The starting design is an antibody Fv, a heavy-chain and a light-chain variable domain, set against a mostly helical sigma-70 family RNA polymerase sigma factor from Lachnospiraceae. Every structure and outcome described here is a model prediction, and experiments could show something different.

Target sequence: MGNNKEIQRQQYNRTVTMLKQYRDAQFFIQHTTDEESRQRTEAAVQHITAALEEIQRRRQQAEREEEYTALHMYYMQGYTYEQIEKELNTGKDTPRRWITAAVKELAVMVYGIE

Starting design: VH: QVQLVQSGAEVKKPGSSVKVSCKASGGILIYHIYSWVRQAPGQGLEWMGWIKLLFRRTNYAQKFQGRVIITADESSNTAYMELNSLKSEDTAVYYCAKEILFGSDDGKSSHTGALDIWGQGTMVTVSS VL: DIVLTQTPLSLPVSLGDQASISCRSSQSLLNSDGDNVLHWYLQKPGQSPKLLIYKASNRFSGVPDRFSGSGSGTDFTLKISRVEAEDLGVYFCSQGIQKSQITFGAGTKLELK

The two are predicted to dock like this:
Amino acid sequence: MGNNKEIQRQQYNRTVTMLKQYRDAQFFIQHTTDEESRQRTEAAVQHITAALEEIQRRRQQAEREEEYTALHMYYMQGYTYEQIEKELNTGKDTPRRWITAAVKELAVMVYGIE
Amino acid sequence: QVQLVQSGAEVKKPGSSVKVSCKASGGILIYHIYSWVRQAPGQGLEWMGWIKLLFRRTNYAQKFQGRVIITADESSNTAYMELNSLKSEDTAVYYCAKEILFGSDDGKSSHTGALDIWGQGTMVTVSS
Amino acid sequence: DIVLTQTPLSLPVSLGDQASISCRSSQSLLNSDGDNVLHWYLQKPGQSPKLLIYKASNRFSGVPDRFSGSGSGTDFTLKISRVEAEDLGVYFCSQGIQKSQITFGAGTKLELK
Repeated sequence: MGNNKEIQRQQYNRTVTMLKQYRDAQFFIQHTTDEESRQRTEAAVQHITAALEEIQRRRQQAEREEEYTALHMYYMQGYTYEQIEKELNTGKDTPRRWITAAVKELAVMVYGIE
Repeated sequence: QVQLVQSGAEVKKPGSSVKVSCKASGGILIYHIYSWVRQAPGQGLEWMGWIKLLFRRTNYAQKFQGRVIITADESSNTAYMELNSLKSEDTAVYYCAKEILFGSDDGKSSHTGALDIWGQGTMVTVSS
Repeated sequence: DIVLTQTPLSLPVSLGDQASISCRSSQSLLNSDGDNVLHWYLQKPGQSPKLLIYKASNRFSGVPDRFSGSGSGTDFTLKISRVEAEDLGVYFCSQGIQKSQITFGAGTKLELK
């Protein structure tokens, strides 16, 4: 169904946004005085944190650790794809493919299947 | 462009402990595997163990199991090797070294133990 | 445990000579990816070891063309086509095929006659 592909794209993009904001969301939780906002943000952060830990576990178990390393370099430390390619001695576009696949898995863990 | 700078030489008595530091610059410590390798005077190289911080894992050579502790402090980008119950045969230069990572296109990790960047070494002398 | 045996232990040369150093492994170093997990280092007096060759035959960045590595399985060779003064020192082979375990050969001292 074409509708399912559009929902998957939207969930992917929301996951990307959440990953980019992850560290700022953690700061907000620790410093806000708005209890309702804290609880909502905390629930979202806890969910994505659990999903990230599961991806790390899966990649380690599959002996594909570099896929998680690339994800962490890109979203947590702001490395560019080119920097990751050089650091991990990969082919061109390999980190982009790894990171895209991992984010698709994360999106399912966070938003479920339609 | 990763550079490894180690702490200075130490003189220790038998039965004591030593903790050698290895500060990484030009890269982020958590993404690399760091090995510790020692060399007694006039002798060859002896691998002691490694740390992979991102996955919270260490591995030690059987000879050093129970005496060596390898740790890292992410905030200071520094790895540490602590060797306990020192004996005179532990007199050696201690090196930290970074392992090359090879990421294949299918995502398999291929860390081969190839050590591309070495610290300058730390002489530890154990004498009564 | 994998034992690496280097020969010779001492290799006297004149500058300009070709030099050949052997490393023999007690077990195959060929992994499932088809890579020979054998590396070569040079340690000059008073210095840290420096990587020359990784995975049997790949020259590390900045290593001159006069260095070449060859071999597969259990038998490996490092060759220097024309020895220069800066090439003098102790050469070590190492292996890492058993993931997270590294062993070294005893070393080969390349020295002037």

Residues are numbered sequentially along each chain, with no antibody numbering scheme. The heavy chain makes most of the contact. In CDR-H1, heavy-chain I28 and Y31 lie against target Q77 and Y79, Y31 also reaches target T69, H72 and M73, and heavy-chain H32 hydrogen-bonds to target E87. In CDR-H2, heavy-chain L54 and F55 flank target Y68, while heavy-chain K52 forms a salt bridge with target E65. CDR-H3 stretches from the target loop around N89 to the one containing E63, where light-chain K99 adds a salt bridge.

Each candidate is made from the baseline, the best design up to that point, and is judged against it.

The first candidate carries heavy-chain S109→D in CDR-H3, and predicted affinity is essentially unchanged. The serine makes a backbone hydrogen bond with target E63 and another hydrogen bond to target E66. The aspartate keeps no lasting contact, perhaps because these glutamates repel it. Since the loss costs so little, the bonds seem to contribute little here. The baseline keeps serine.

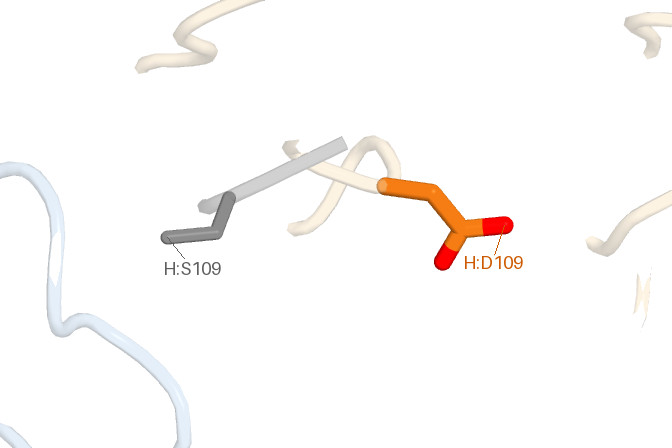
Heavy-chain S109→D, with the old binder laid onto the new pose, the old side chain gray and the new one orange; target residues, blue in these close-ups, are too distant to be drawn. Here and below, any dashes link polar atoms that lie close in one sampled model; the discussion ignores those that don't recur across predictions.

Heavy-chain L101→F, also in CDR-H3, ranks about level with the baseline. Both residues hydrogen-bond to target N89 through the backbone, which needs no particular side chain. The larger ring adds contact with target E66 and L88, but heavy-chain S109 loses its backbone bond to target E63. The extra surface brings no net benefit, and the mutation is dropped.

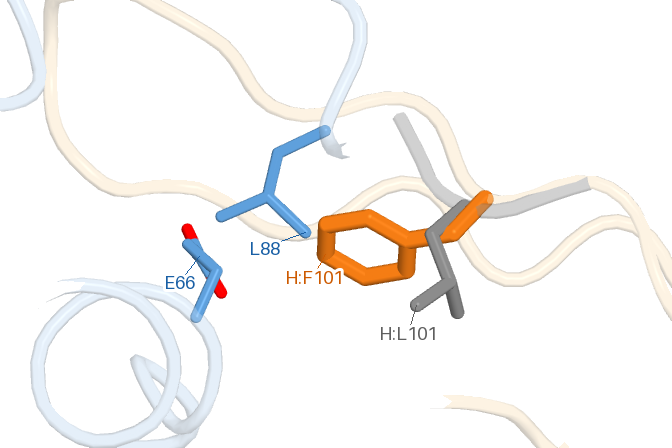
Heavy-chain L101→F beside target E66 and L88.

With heavy-chain Y31→F in CDR-H1 and D106→Y in CDR-H3, the modelled interface deteriorates sharply. The original tyrosine rests on target T69, H72, M73, Q77 and Y79 and hydrogen-bonds to H72, while the aspartate only grazes target R64, E67 and W98. The model cannot place the mutant with confidence, so its contacts cannot be read. Removing the tyrosine hydroxyl could matter, as could the new bulk at heavy-chain position 106. Neither mutation is kept.

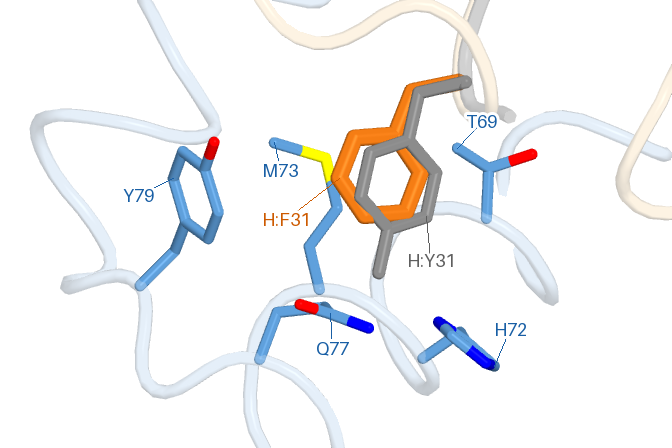
Heavy-chain Y31→F with target T69, H72, M73, Q77 and Y79.

Pairing heavy-chain Y31→V in CDR-H1 with F55→L in CDR-H2 gives a candidate that ranks far lower. Both swap an aromatic ring for a smaller aliphatic group, and the phenylalanine had covered target Q56, Q60, E65 and Y68. Again the pose is too uncertain to interpret. Shrinking both side chains plausibly removes too much packing, though the blame cannot be divided. The starting design remains the baseline.

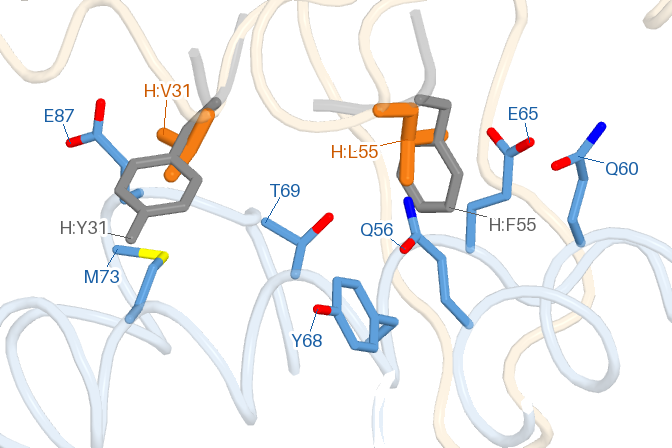
Heavy-chain Y31→V and F55→L with target Q56, Q60, E65, Y68, T69, M73 and E87.

The next candidate combines heavy-chain G103→V and D106→S in CDR-H3, and predicted affinity rises. Glycine offers only a backbone hydrogen bond with target L88. Valine gives that up but sets a nonpolar side chain against target E66 and W98. The serine merely brushes target E67, yet it removes a negative charge near that glutamate. Nearby, heavy-chain L101 gains contact with target E66 as heavy-chain S109 loses its hydrogen bond to it. Better packing, less repulsion or both could account for the gain, and both mutations enter the baseline.

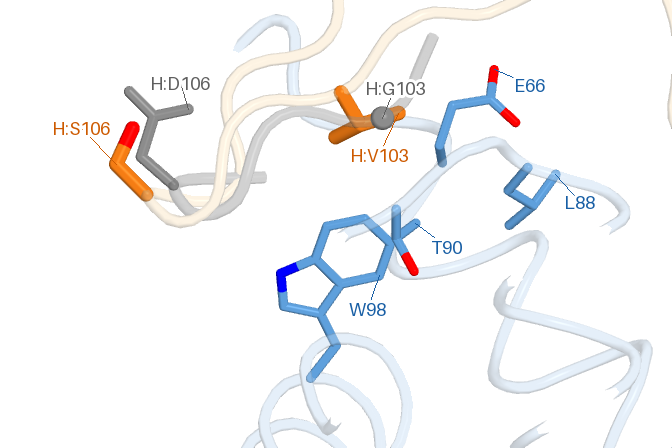
Heavy-chain G103→V and D106→S with target E66, L88, T90 and W98.

Heavy-chain I100→V and D105→E, both in CDR-H3, leave predicted affinity about where it was. The isoleucine only skims target N89, and the shorter valine loses touch. The aspartate now lies at the fringe of target G91, T94, R97 and W98, and the glutamate just reaches R97. Heavy-chain V103 picks up contact with target T90. Conservative changes at such marginal positions probably have little to gain or lose, and they are not retained.

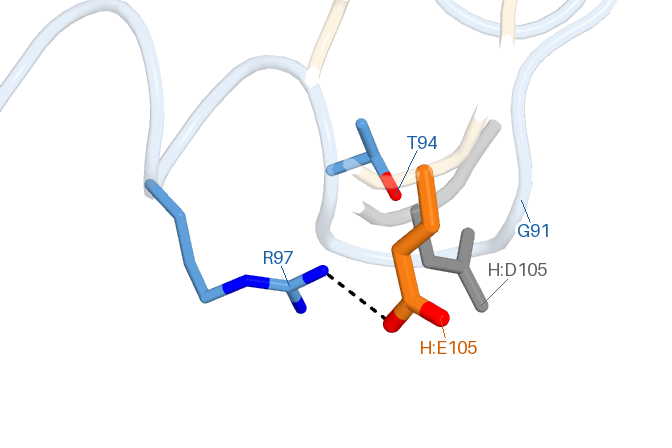
Heavy-chain D105→E near target G91, T94 and R97.

When heavy-chain L101→T and A114→V are introduced in CDR-H3, the modelled interface improves greatly. The mutated residues' own contacts do not explain why: threonine keeps leucine's packing against target E66 and L88 and its backbone bond to N89, and neither alanine nor valine engages the target.

The differences lie elsewhere in the loop. Heavy-chain S106 gains a backbone hydrogen bond to target R64, heavy-chain K108 settles against target E63, and heavy-chain S109 bonds to the backbone of target E65. Threonine and valine branch close to the backbone and restrict its movement, so one or both may favor a better-fitting loop shape. The pair is carried forward.

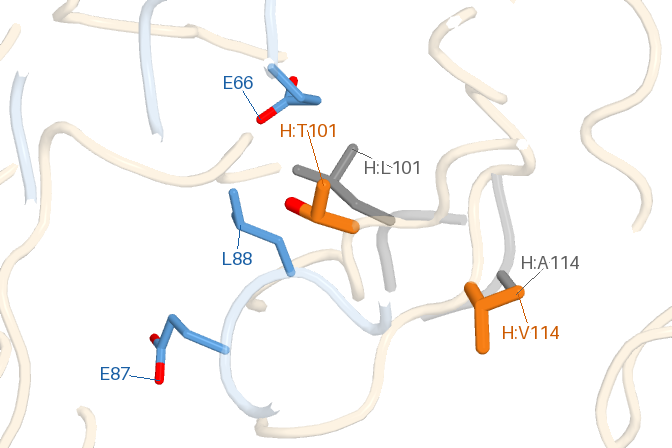
Heavy-chain L101→T and A114→V with target E66, E87 and L88.

Heavy-chain Y31→V, now tested alone, lowers the ranking. Valine still touches target T69 and M73, but it no longer reaches H72, Q77 or Y79 and has no hydroxyl to bond with H72. Other contacts go too: heavy-chain I28 with target Q77, heavy-chain T101 with target L88, and heavy-chain S109 with the target E65 backbone. This patch appears to suit a broad ring with a polar tip, and tyrosine stays.

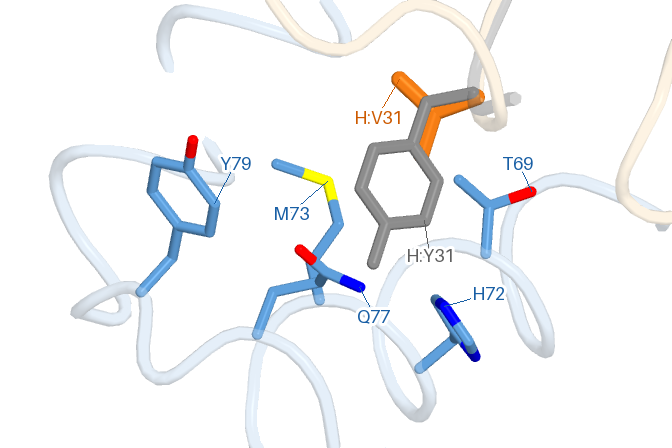
Heavy-chain Y31→V against target T69, H72, M73, Q77 and Y79.

For heavy-chain L54→Y in CDR-H2, predicted affinity falls steeply. Leucine nestles among target Y68, T69 and H72 while its backbone bonds to target Q56. Tyrosine gains a hydrogen bond to H72 but gives up both T69 and Q56, and the same neighboring contacts vanish as with heavy-chain Y31→V. The ring probably fits poorly and shifts the binder, at a cost the new bond cannot repay. Leucine is retained.

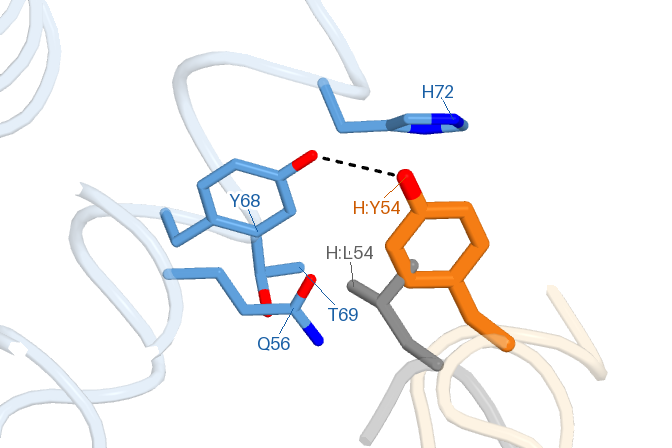
Heavy-chain L54→Y with target Q56, Y68, T69 and H72.

A candidate with heavy-chain F55→Y and R57→S, both in CDR-H2, ranks much lower. Tyrosine preserves the phenylalanine's contacts and adds a hydrogen bond to the backbone of target E65. Serine, however, cannot replace the salt bridge that the arginine makes with E65 in this baseline, and heavy-chain K108 leaves target E63. The lost charge pair is a plausible cause on this acidic surface, although the hydroxyl could also be unwelcome. Both mutations are discarded.

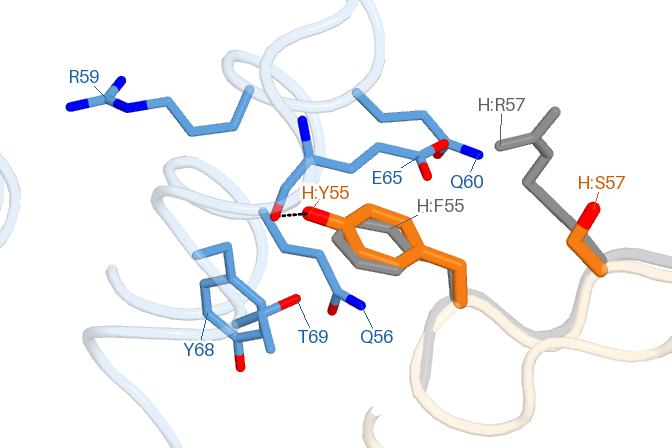
Heavy-chain F55→Y and R57→S with target Q56, R59, Q60, E65, Y68 and T69.

Heavy-chain K52→R is combined with F55→L in the same loop, and predicted affinity decreases markedly. The lysine bridges target E65 and E66, whereas arginine holds E66 and trades E65 for a hydrogen bond to target T69. Leucine loses the ring's contact with target Y68. Heavy-chain S109 also shifts from bonding the target E65 backbone to resting against E66. Keeping a charge need not preserve its partners, but either mutation may be responsible. The baseline stands.

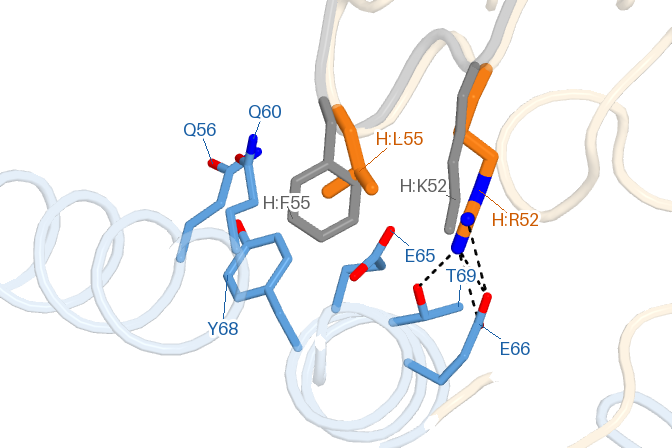
Heavy-chain F55→L and K52→R with target Q56, Q60, E65, E66, Y68 and T69.

With heavy-chain F55→Q in CDR-H2 and S106→Y in CDR-H3, the ranking hardly moves. Glutamine stays against target Q60 and E65, loses Q56 and Y68, and gains a hydrogen bond to T69. The tyrosine gives up serine's backbone bond to target R64 and only grazes R64 and E67. Heavy-chain S109 exchanges its bonds to target E63 and E65 for packing against E65 and E66. A ring at heavy-chain position 55 is thus dispensable in this combination, perhaps because the polar contact compensates. Neither change is adopted.

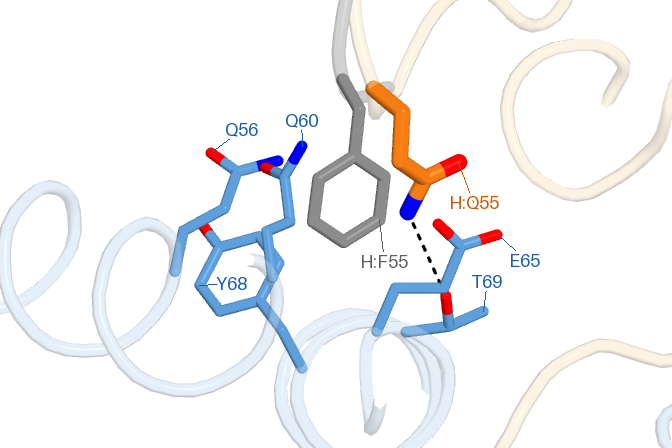
Heavy-chain F55→Q with target Q56, Q60, E65, Y68 and T69.

Heavy-chain F55→L in CDR-H2, joined by G107→K in CDR-H3, sends predicted affinity far down. Leucine touches target Q56 and E65 but loses Q60 and Y68. The glycine sits at the edge of target E63, R64, E67 and W98, and lysine finds no stable partner there.

CDR-H3 appears to rearrange. Heavy-chain V103 gains a backbone bond with target L88, and heavy-chain D105 engages target R97 and W98, while heavy-chain S106, K108 and S109 lose contacts with target R64 and E63. Thinner packing or the loss of glycine's flexibility could underlie the drop, and the pair is set aside.

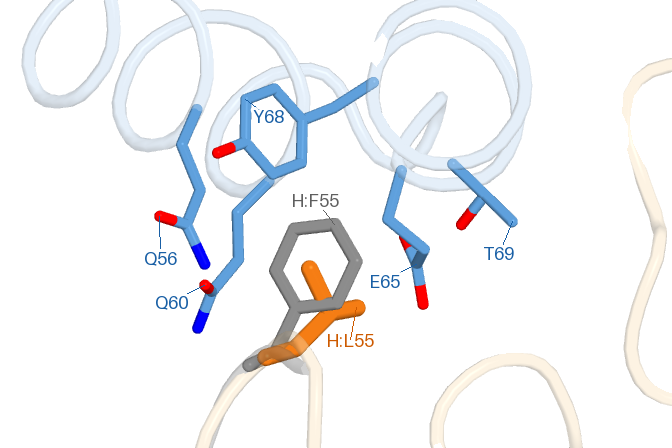
Heavy-chain F55→L with target Q56, Q60, E65, Y68 and T69.

Heavy-chain S110→I in CDR-H3 ranks higher than the baseline. Neither residue makes lasting contact with the target, and the only contact change is that heavy-chain S109 releases the target E65 backbone. The contacts therefore offer no explanation, though isoleucine might help shape the loop. The mutation is kept.

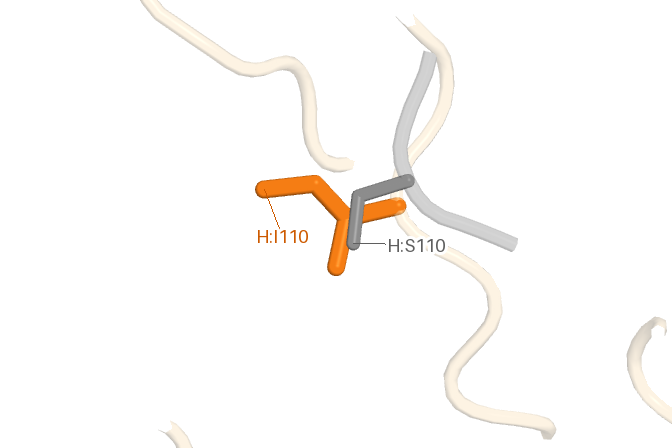
Heavy-chain S110→I, with no target residue near enough to be drawn.

This candidate is the best overall. It carries heavy-chain L101→T, G103→V, D106→S, S110→I and A114→V, all in CDR-H3. It ranks far higher than the starting design, and its interface is predicted with confidence.

Final design: VH: QVQLVQSGAEVKKPGSSVKVSCKASGGILIYHIYSWVRQAPGQGLEWMGWIKLLFRRTNYAQKFQGRVIITADESSNTAYMELNSLKSEDTAVYYCAKEITFVSDSGKSIHTGVLDIWGQGTMVTVSS VL: DIVLTQTPLSLPVSLGDQASISCRSSQSLLNSDGDNVLHWYLQKPGQSPKLLIYKASNRFSGVPDRFSGSGSGTDFTLKISRVEAEDLGVYFCSQGIQKSQITFGAGTKLELK

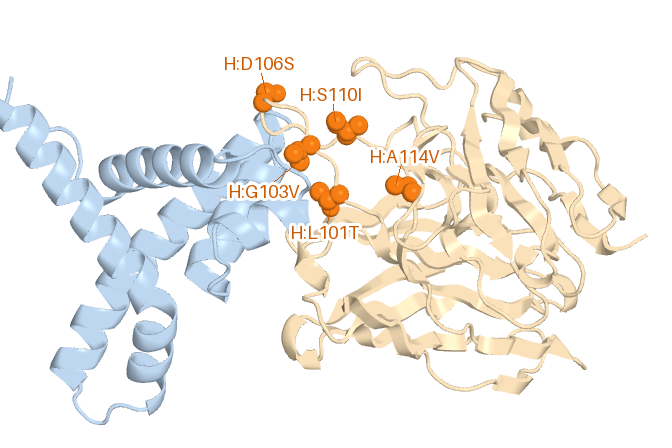
The whole final complex, with the target pale blue, the binder pale orange and the side chains that differ from the start as orange spheres.

Against this target, the predictions favor keeping the CDR-H1 and CDR-H2 contacts. Heavy-chain position 31 suits a tyrosine that spans target T69, H72, M73, Q77 and Y79, supported by heavy-chain I28 and by heavy-chain H32 at target E87. Heavy-chain position 54 prefers leucine to a bulky tyrosine. Heavy-chain position 55 is well served by phenylalanine, with glutamine tolerated in one combination. The acidic patch at target E65 and E66 appears to want positive partners, supplied by heavy-chain K52 and R57.

In CDR-H3, the favored designs place compact, branched residues at heavy-chain positions 101 and 103, against target E66, L88, T90 and W98, with heavy-chain F102 on target N89. They also carry a neutral serine at heavy-chain position 106 and branched nonpolar residues at 110 and 114, away from direct contact. Of these changes, only S110→I was tested alone.

The predictions discourage shrinking heavy-chain Y31, enlarging heavy-chain L54, and combinations that put leucine at heavy-chain position 55 or break a salt bridge to target E65. They also caution against judging a mutation by a new hydrogen bond, since the packing and charge pairs it displaces may be worth more.